Designing a minibinder against Enhancer of rudimentary homolog

The starting design is a 67-residue minibinder with two short strands and three helices, draped around its target, Enhancer of rudimentary homolog from Cyanidiaceae. All complexes here are models, and the binding outcomes drawn from them are predictions, not measurements.

Target sequence: MTHTVLLLQTGASKNTRTYFDYESTPEMVEGVCRLYEQGVRLAQPGQTHIEYDVADLYRFVDQLPDCGVLTYDTEARMYRPHNKQWLKEQCYRHLKAKAK

Starting binder: NGYYFGPDGSLRFSPAQQRRSERILEELRRNPGLIAYPNPELARSVLDMLSRAQPVRDLAEFFRALQ

Predicted complex (target, then binder):
């Protein structure tokens, strides 16, 4: 298990910065999916079923003014930083694995 | 895991998850050497985000800022 920290900024102000932590990178991606889904529900409150693909998640991540990820490396006993592109790759891998 | 959505759409945390998240953030802020620097620009960017990150209290505020 790779402890994973997700760092998000949702608006222009640095006061909109927040974090989530997860026990694994797949759980972090599930967390991103749930954030996206909740955003859709709030924007379209009559919608009960939400279908989306990785392109929708990419757009969600791209609209964030800033984001980053930290993953814990147990051998080095350090957190490794990752950028938005890495996060998108994890989203792709996760959705692809679920589709099989 | 400790994150879930309430009936009003708010993100909720278990007390255990909240304590863990706060402890981790404090430790990373206090000990920036815990973050690997294979890319100094990326590491600096993440440390900057970390220094001002606040725990989530209300997703309504989160999504209002995002729009």
């Amino acid at each position: 298990m790779t402890h994973t920290v997700l760092l998000l900024q949702t608006g222009a102000s640095k006061n909109t910065r927040t974090y989530f932590d997860y026990e694994s990178t797949p759980e972090m991606v599930e967390g991103v999916c749930r954030l996206y889904e909740q955003g859709v529900r709030l924007a379209q409150p009559g919608q009960t079923h939400i279908e989306y693909d990785v392109a929708d998640l990419y757009r969600f991540v791209d609209q964030l003014p800033d984001c980053g990820v930290l993953t814990y490396d147990t051998e080095a006993r350090m957190y490794r930083p990752h950028n938005k592109q890495w996060l998108k790759e994890q989203c792709y891998r996760h959705l692809k694995a679920k589709a099989k | 895991n400790g994150y879930y959505f309430g009936p009003d759409g708010s993100l909720r945390f278990s007390p255990a998850q909240q304590r863990r998240s706060e402890r981790i953030l404090e430790e990373l802020r206090r000990n920036p050497g815990l973050i690997a620097y294979p890319n100094p620009e990326l590491a600096r960017s993440v440390l900057d985000m970390l220094s001002r990150a606040q725990p989530v209290r209300d997703l309504a505020e989160f999504f209002r800022a995002l729009q």

The binder's first two helices and adjoining loops cover the target's sheet around L7, Y19, L70 and P81, with backbone hydrogen bonds to target R17 and Y79. Its strands and third helix reach the target helix bearing L35 and Q38. Each trial alters the working design, the best so far, and is compared with it. Replacements always name binder residues.

In trial 1, A53->K + L66->A, predicted affinity decreases. The loop alanine originally rests on target T18 and Y19, and the third-helix leucine on target T10 and F60. The model cannot place the variant reliably, so burying a charge and losing a hydrophobic anchor are only possible explanations. The starting design stays.

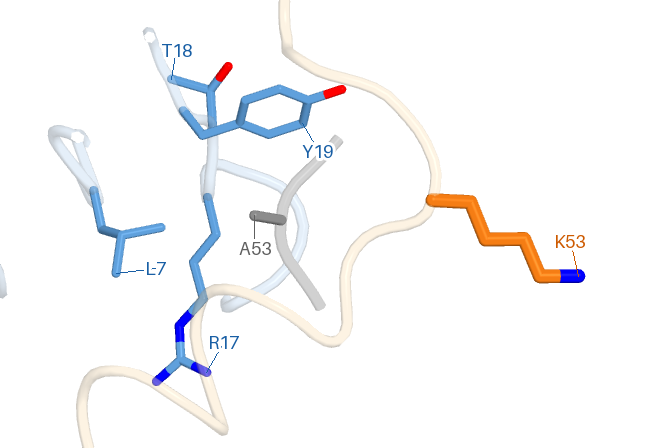
A53->K, laid onto the earlier pose near target L7, R17, T18 and Y19, with the old side chain gray, the new one orange and target residues blue. In every panel, a dashed line is a polar contact in that particular model; the text follows the consensus of the predictions, so the two can differ.

Trial 2, S21->A + A53->L, leaves predicted affinity about the same. In the first helix, A21 trades serine's hydrogen bond to target D21 for packing. L53 keeps target T18 and Y19 and adds L7 and R17, so this spot appears to have room for a larger nonpolar group. Neither replacement is kept.

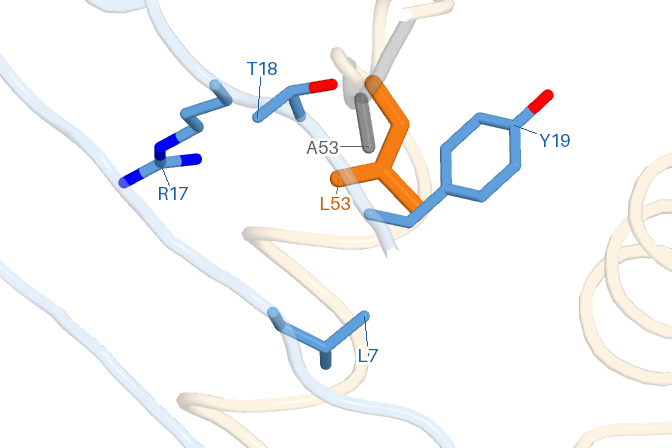
A53->L beside target L7, R17, T18 and Y19.

With L25->F + L42->V + R52->H in trial 3, the binder is about as likely to bind, by the model. F25 still lies on target Y19, and V42 on target P81, H82 and N83. H52 swaps a positive charge close to target K14 and R17 for a hydrogen bond to R17. That looks helpful, but losses elsewhere, including binder Y3's hydrogen bond to target D21, may offset it. The working design stands.

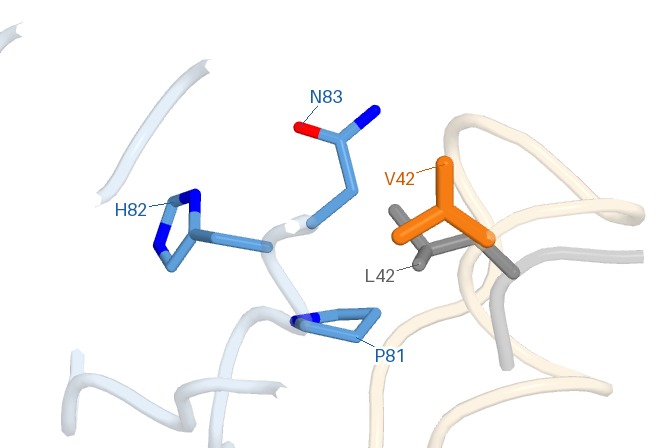
L42->V against target P81, H82 and N83.

Trial 4, R12->Y + G33->A, is expected to make little difference to affinity. Position 12, in the second strand, has no lasting target contact in either form, and loop position 33 only grazes target M78. Both probably lie too far out to matter, and neither replacement is retained.

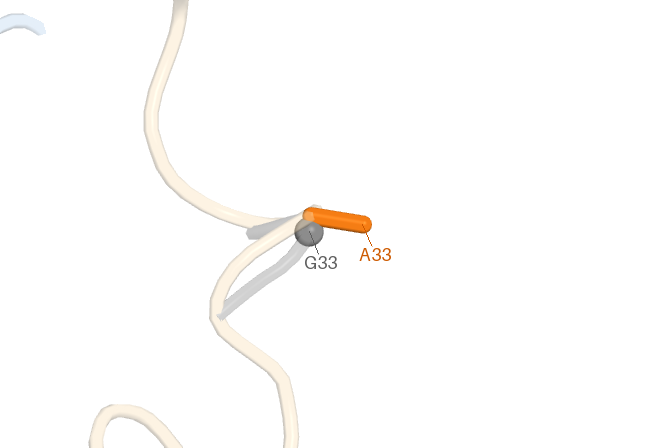
G33->A, with no target residue near enough to draw.

Trial 5, L34->E + F62->Y, is expected to reduce affinity. Binder L34 pairs its backbone with target Y79, while F62 nestles among target L8, T10, T18 and L35. Tyrosine's hydroxyl may suit that largely nonpolar pocket poorly, but no dependable pose emerges, and the glutamate could equally be responsible. Both are dropped.

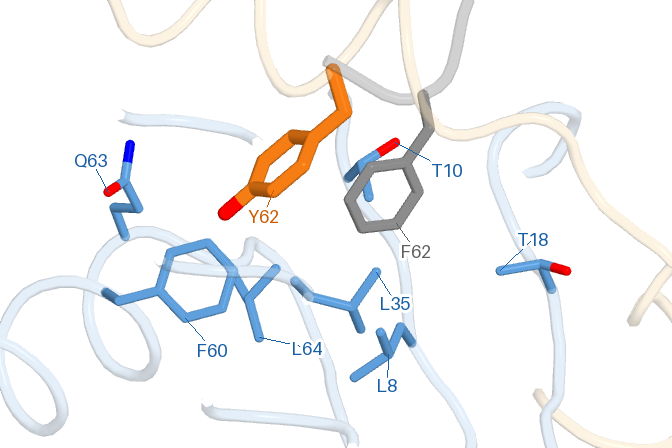
F62->Y, laid onto the earlier pose among target residues including L8, T10, T18 and L35.

In trial 6, F63->E, predicted affinity increases sharply. The third-helix phenylalanine lies across target L35, Q38, G39 and L42; glutamate instead hydrogen-bonds to Q38 and retains the contact with L42. Far along the chain, binder N1 gains hydrogen bonds to target T18 and Y19, while binder Y3 and V56 lose contacts. A flexible polar side chain may let the binder settle better than the ring allows. This becomes the working design.

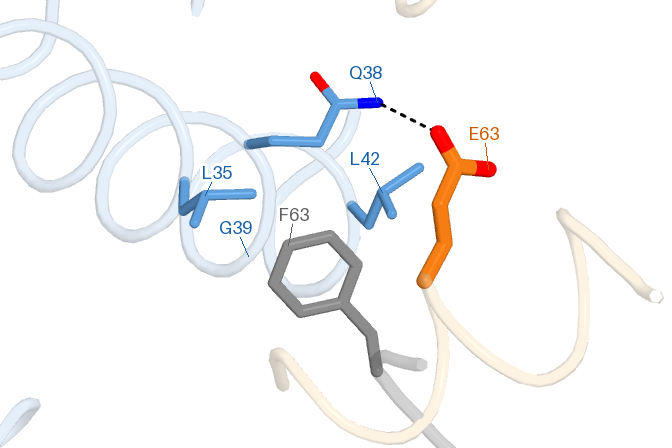
F63->E beside target L35, Q38, G39 and L42.

Trial 7, N1->D + E22->N + R52->A, makes the binder less likely to bind, by the model. D1 loses the asparagine's hydrogen bonds to target T18 and Y19. A52 removes the charge near target K14 and R17, but also the packing on K14. These losses may outweigh the new hydrogen bond from first-helix N22 to target Y19. The variant is set aside.

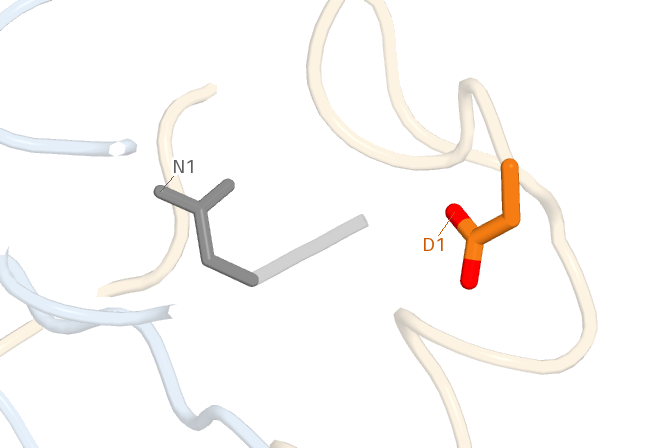
N1->D, with the old binder laid onto the new pose and no target residue close enough to show.

For trial 8, L34->I + L50->V + L66->A, predicted affinity decreases steeply. I34 keeps the backbone bond to target Y79 and adds packing there, and second-helix V50 settles on target L7. Position 66 shifts from target Q38 and F60 to Y36, G39, V40 and F60, while binder E63 loses its hydrogen bond to target Q38. The small alanine may let the third helix slip, though it is not tested alone. Nothing carries forward.

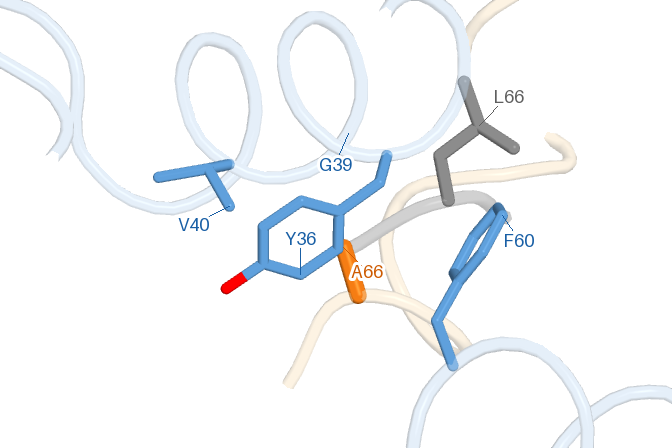
L66->A near target Y36, G39, V40 and F60, with the old binder laid onto the new pose.

Trial 9, Y37->R + Q54->R, is expected to enhance affinity. Loop position 37 makes no sustained target contact before or after, and R54 preserves glutamine's backbone hydrogen bonds to target R17 and T18. Binder N1 newly meets target F20, and binder P38 meets target P81, but the replaced residues' own contacts do not explain the gain. Both arginines join the working design.

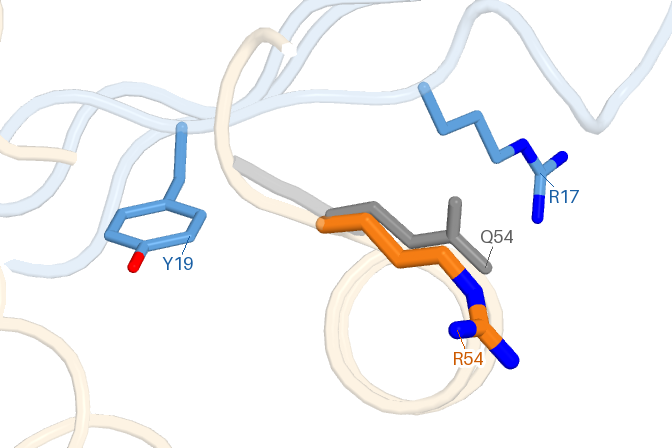
Q54->R next to target R17 and Y19.

After P38->I + R52->Y + L66->Q in trial 10, the binder is far less likely to bind, by the model. I38 gives up proline's contact with target P81 and only brushes R80. Y52 keeps the packing on target K14. Polar Q66 leaves target Q38 and scarcely reaches F60, so weaker anchoring at both 38 and 66 is a plausible cause. All are discarded.

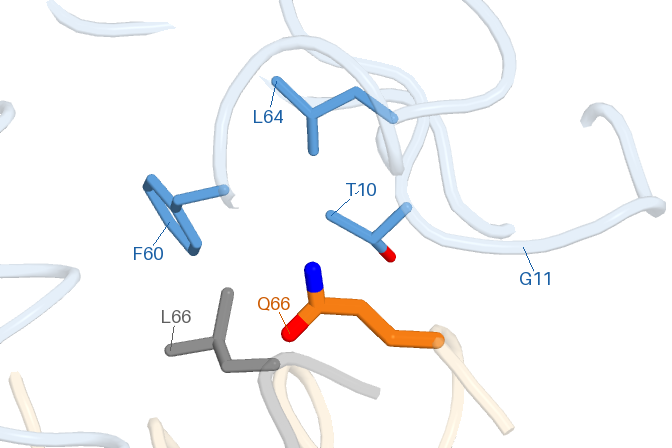
L66->Q near target T10, G11, F60 and L64, with the old binder laid onto the new pose.

Predicted affinity increases in trial 11, S10->T + F13->Q + P38->E. The strand replacements do little directly: T10 stays clear of the target, and Q13 just skims target D21. Binder E38 exchanges packing on target P81 for a salt bridge with target R80. Binder Y3 also gains packing on target F20 and Y22, as N1 loses its hydrogen bonds. The charge pair is an appealing explanation, though it is not isolated. All three enter the working design.

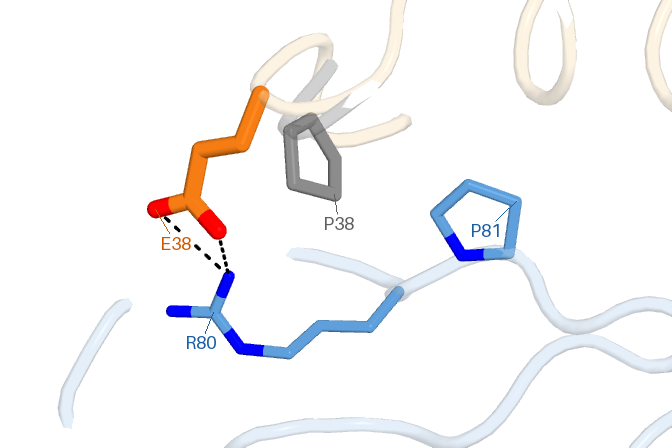
P38->E beside target R80 and P81.

Trial 12, T10->S + R54->Q + E63->F, is expected to reduce affinity greatly. Position 10 remains out of contact. Q54 keeps the backbone bonds but lacks a hydrogen bond that R54 now makes to the backbone of target N15. F63 covers target L35, Q38, G39 and L42 again, where E63 by now hardly touches the target, and binder L59, F62 and L66 each lose packing. Together with trial 6, this suggests that the ring displaces its neighbors. The reversions are rejected.

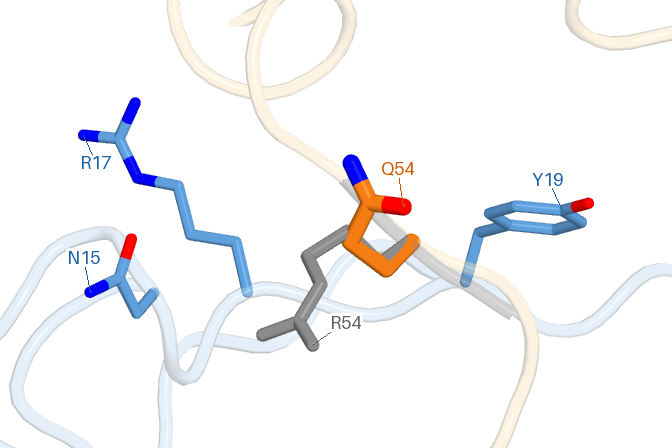
R54->Q near target N15, R17 and Y19.

Trial 13, E38->D + L42->Y, brings a large decrease in predicted affinity. D38 still pairs with target R80, and Y42 keeps target P81, H82 and N83 while adding a hydrogen bond to N83. These local contacts do not explain the drop. Binder L59 and L66 lose packing, however, so the shorter acid or bulkier ring may shift the whole fit. The working design is unchanged.

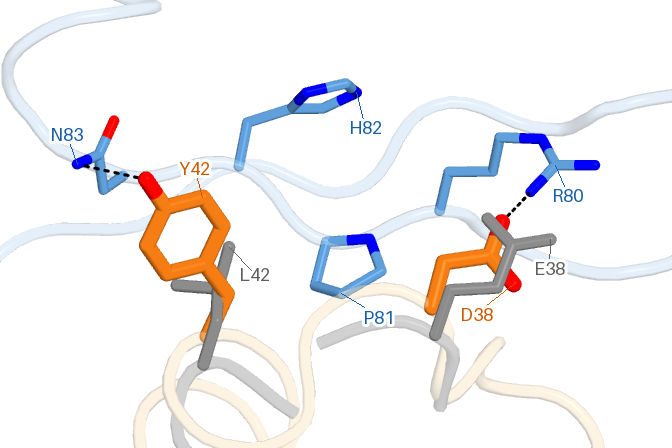
L42->Y + E38->D along target R80, P81, H82 and N83.

In trial 14, I35->P + M49->F + R54->Q, the binder becomes much less likely to bind, by the model. Binder I35 normally covers target L70 and P81, and M49 fits among target L7, L8, D66 and C67. Proline could distort the loop between its backbone bonds to target Y79, a rigid ring might not fit where methionine bends, and R54's bond to target N15 is at risk. With no trustworthy pose, these remain guesses. None is adopted.

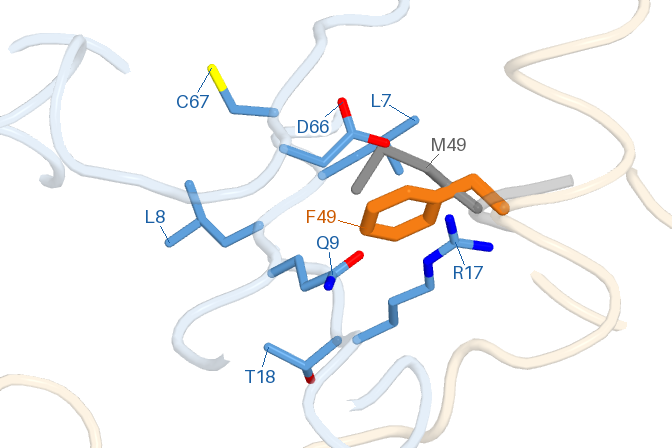
M49->F among target residues including L7, L8, R17, D66 and C67.

With F5->I + E38->D + L66->F in trial 15, predicted affinity falls substantially. First-strand I5 keeps target Q38 but loses R34, while D38 preserves the salt bridge. F66 touches target G39 and F60 but loses L35 and Q38, and binder F62 comes away from target T18 and F20. Leucine's shape may matter as much as its hydrophobicity. The working design holds.

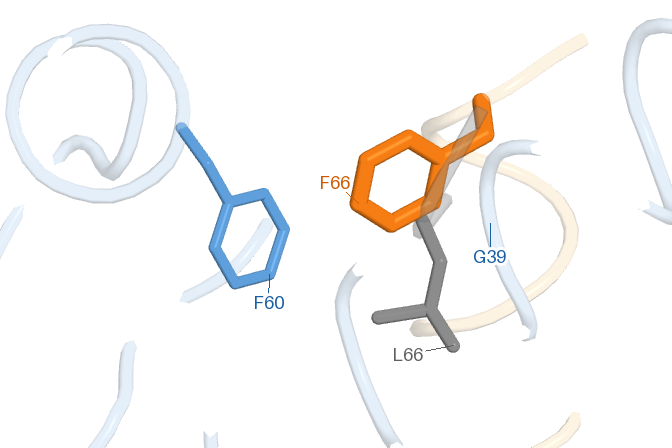
L66->F beside target G39 and F60, with the old binder laid onto the new pose.

Trial 16, A36->L + E38->A + L66->Q, is expected to reduce affinity severely. L36 keeps its backbone bond to target Y79 and spreads onto M78 and Y79. However, A38 cannot pair with target R80, Q66 touches only target G39, and binder F62 again loses target T18 and F20. The added loop packing apparently cannot compensate, and the variant is dropped.

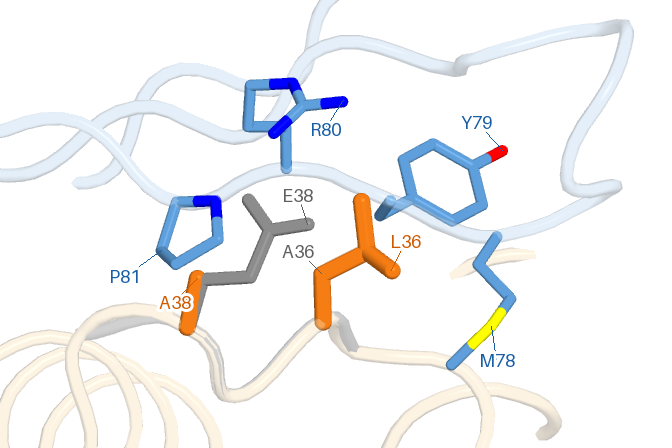
A36->L + E38->A along target M78, Y79, R80 and P81.

The best design overall comes from trial 11 and carries S10->T + F13->Q + Y37->R + P38->E + Q54->R + F63->E. Its interface is modeled with confidence, and its predicted affinity is far above that of the starting design.

Final binder: NGYYFGPDGTLRQSPAQQRRSERILEELRRNPGLIARENPELARSVLDMLSRARPVRDLAEFERALQ

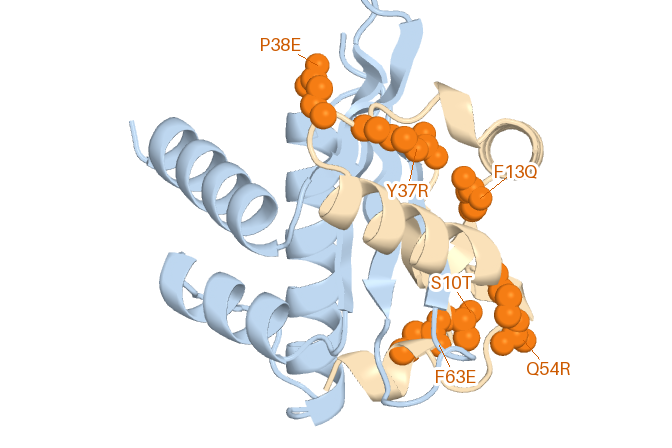
The final complex, with the target pale blue, the binder pale orange and side chains that differ from the start as orange spheres.

The predictions favor a binder whose loops hydrogen-bond through their backbones, with positions 34 and 36 meeting target Y79, and 54 and 56 meeting target R17 and T18. Nonpolar side chains carry much of the rest: binder I35 and V46 on target L70 and P81, M49 by target L7, F62 by target T18 and L35, and L66 on target L35 and F60. The binder's aromatic Y3 and F5 cover target F20 and Y22, and R34 and Q38, respectively. Binder position 42 appears to suit leucine or valine, and 53 alanine or leucine.

Around this core, the model favors glutamate at binder position 38, facing target R80, and arginine at 54, reaching target N15, although both arrive with other replacements. The clearest preference is glutamate over phenylalanine at 63, despite its reduced contact with the target. The predictions argue against replacing binder L66 and, more tentatively, against lysine at 53, proline at 35, tyrosine at 42 or 62, phenylalanine at 49 and aspartate at 38, all tried only in combination. Extra packing at one position is a poor guide when it comes with a looser fit elsewhere.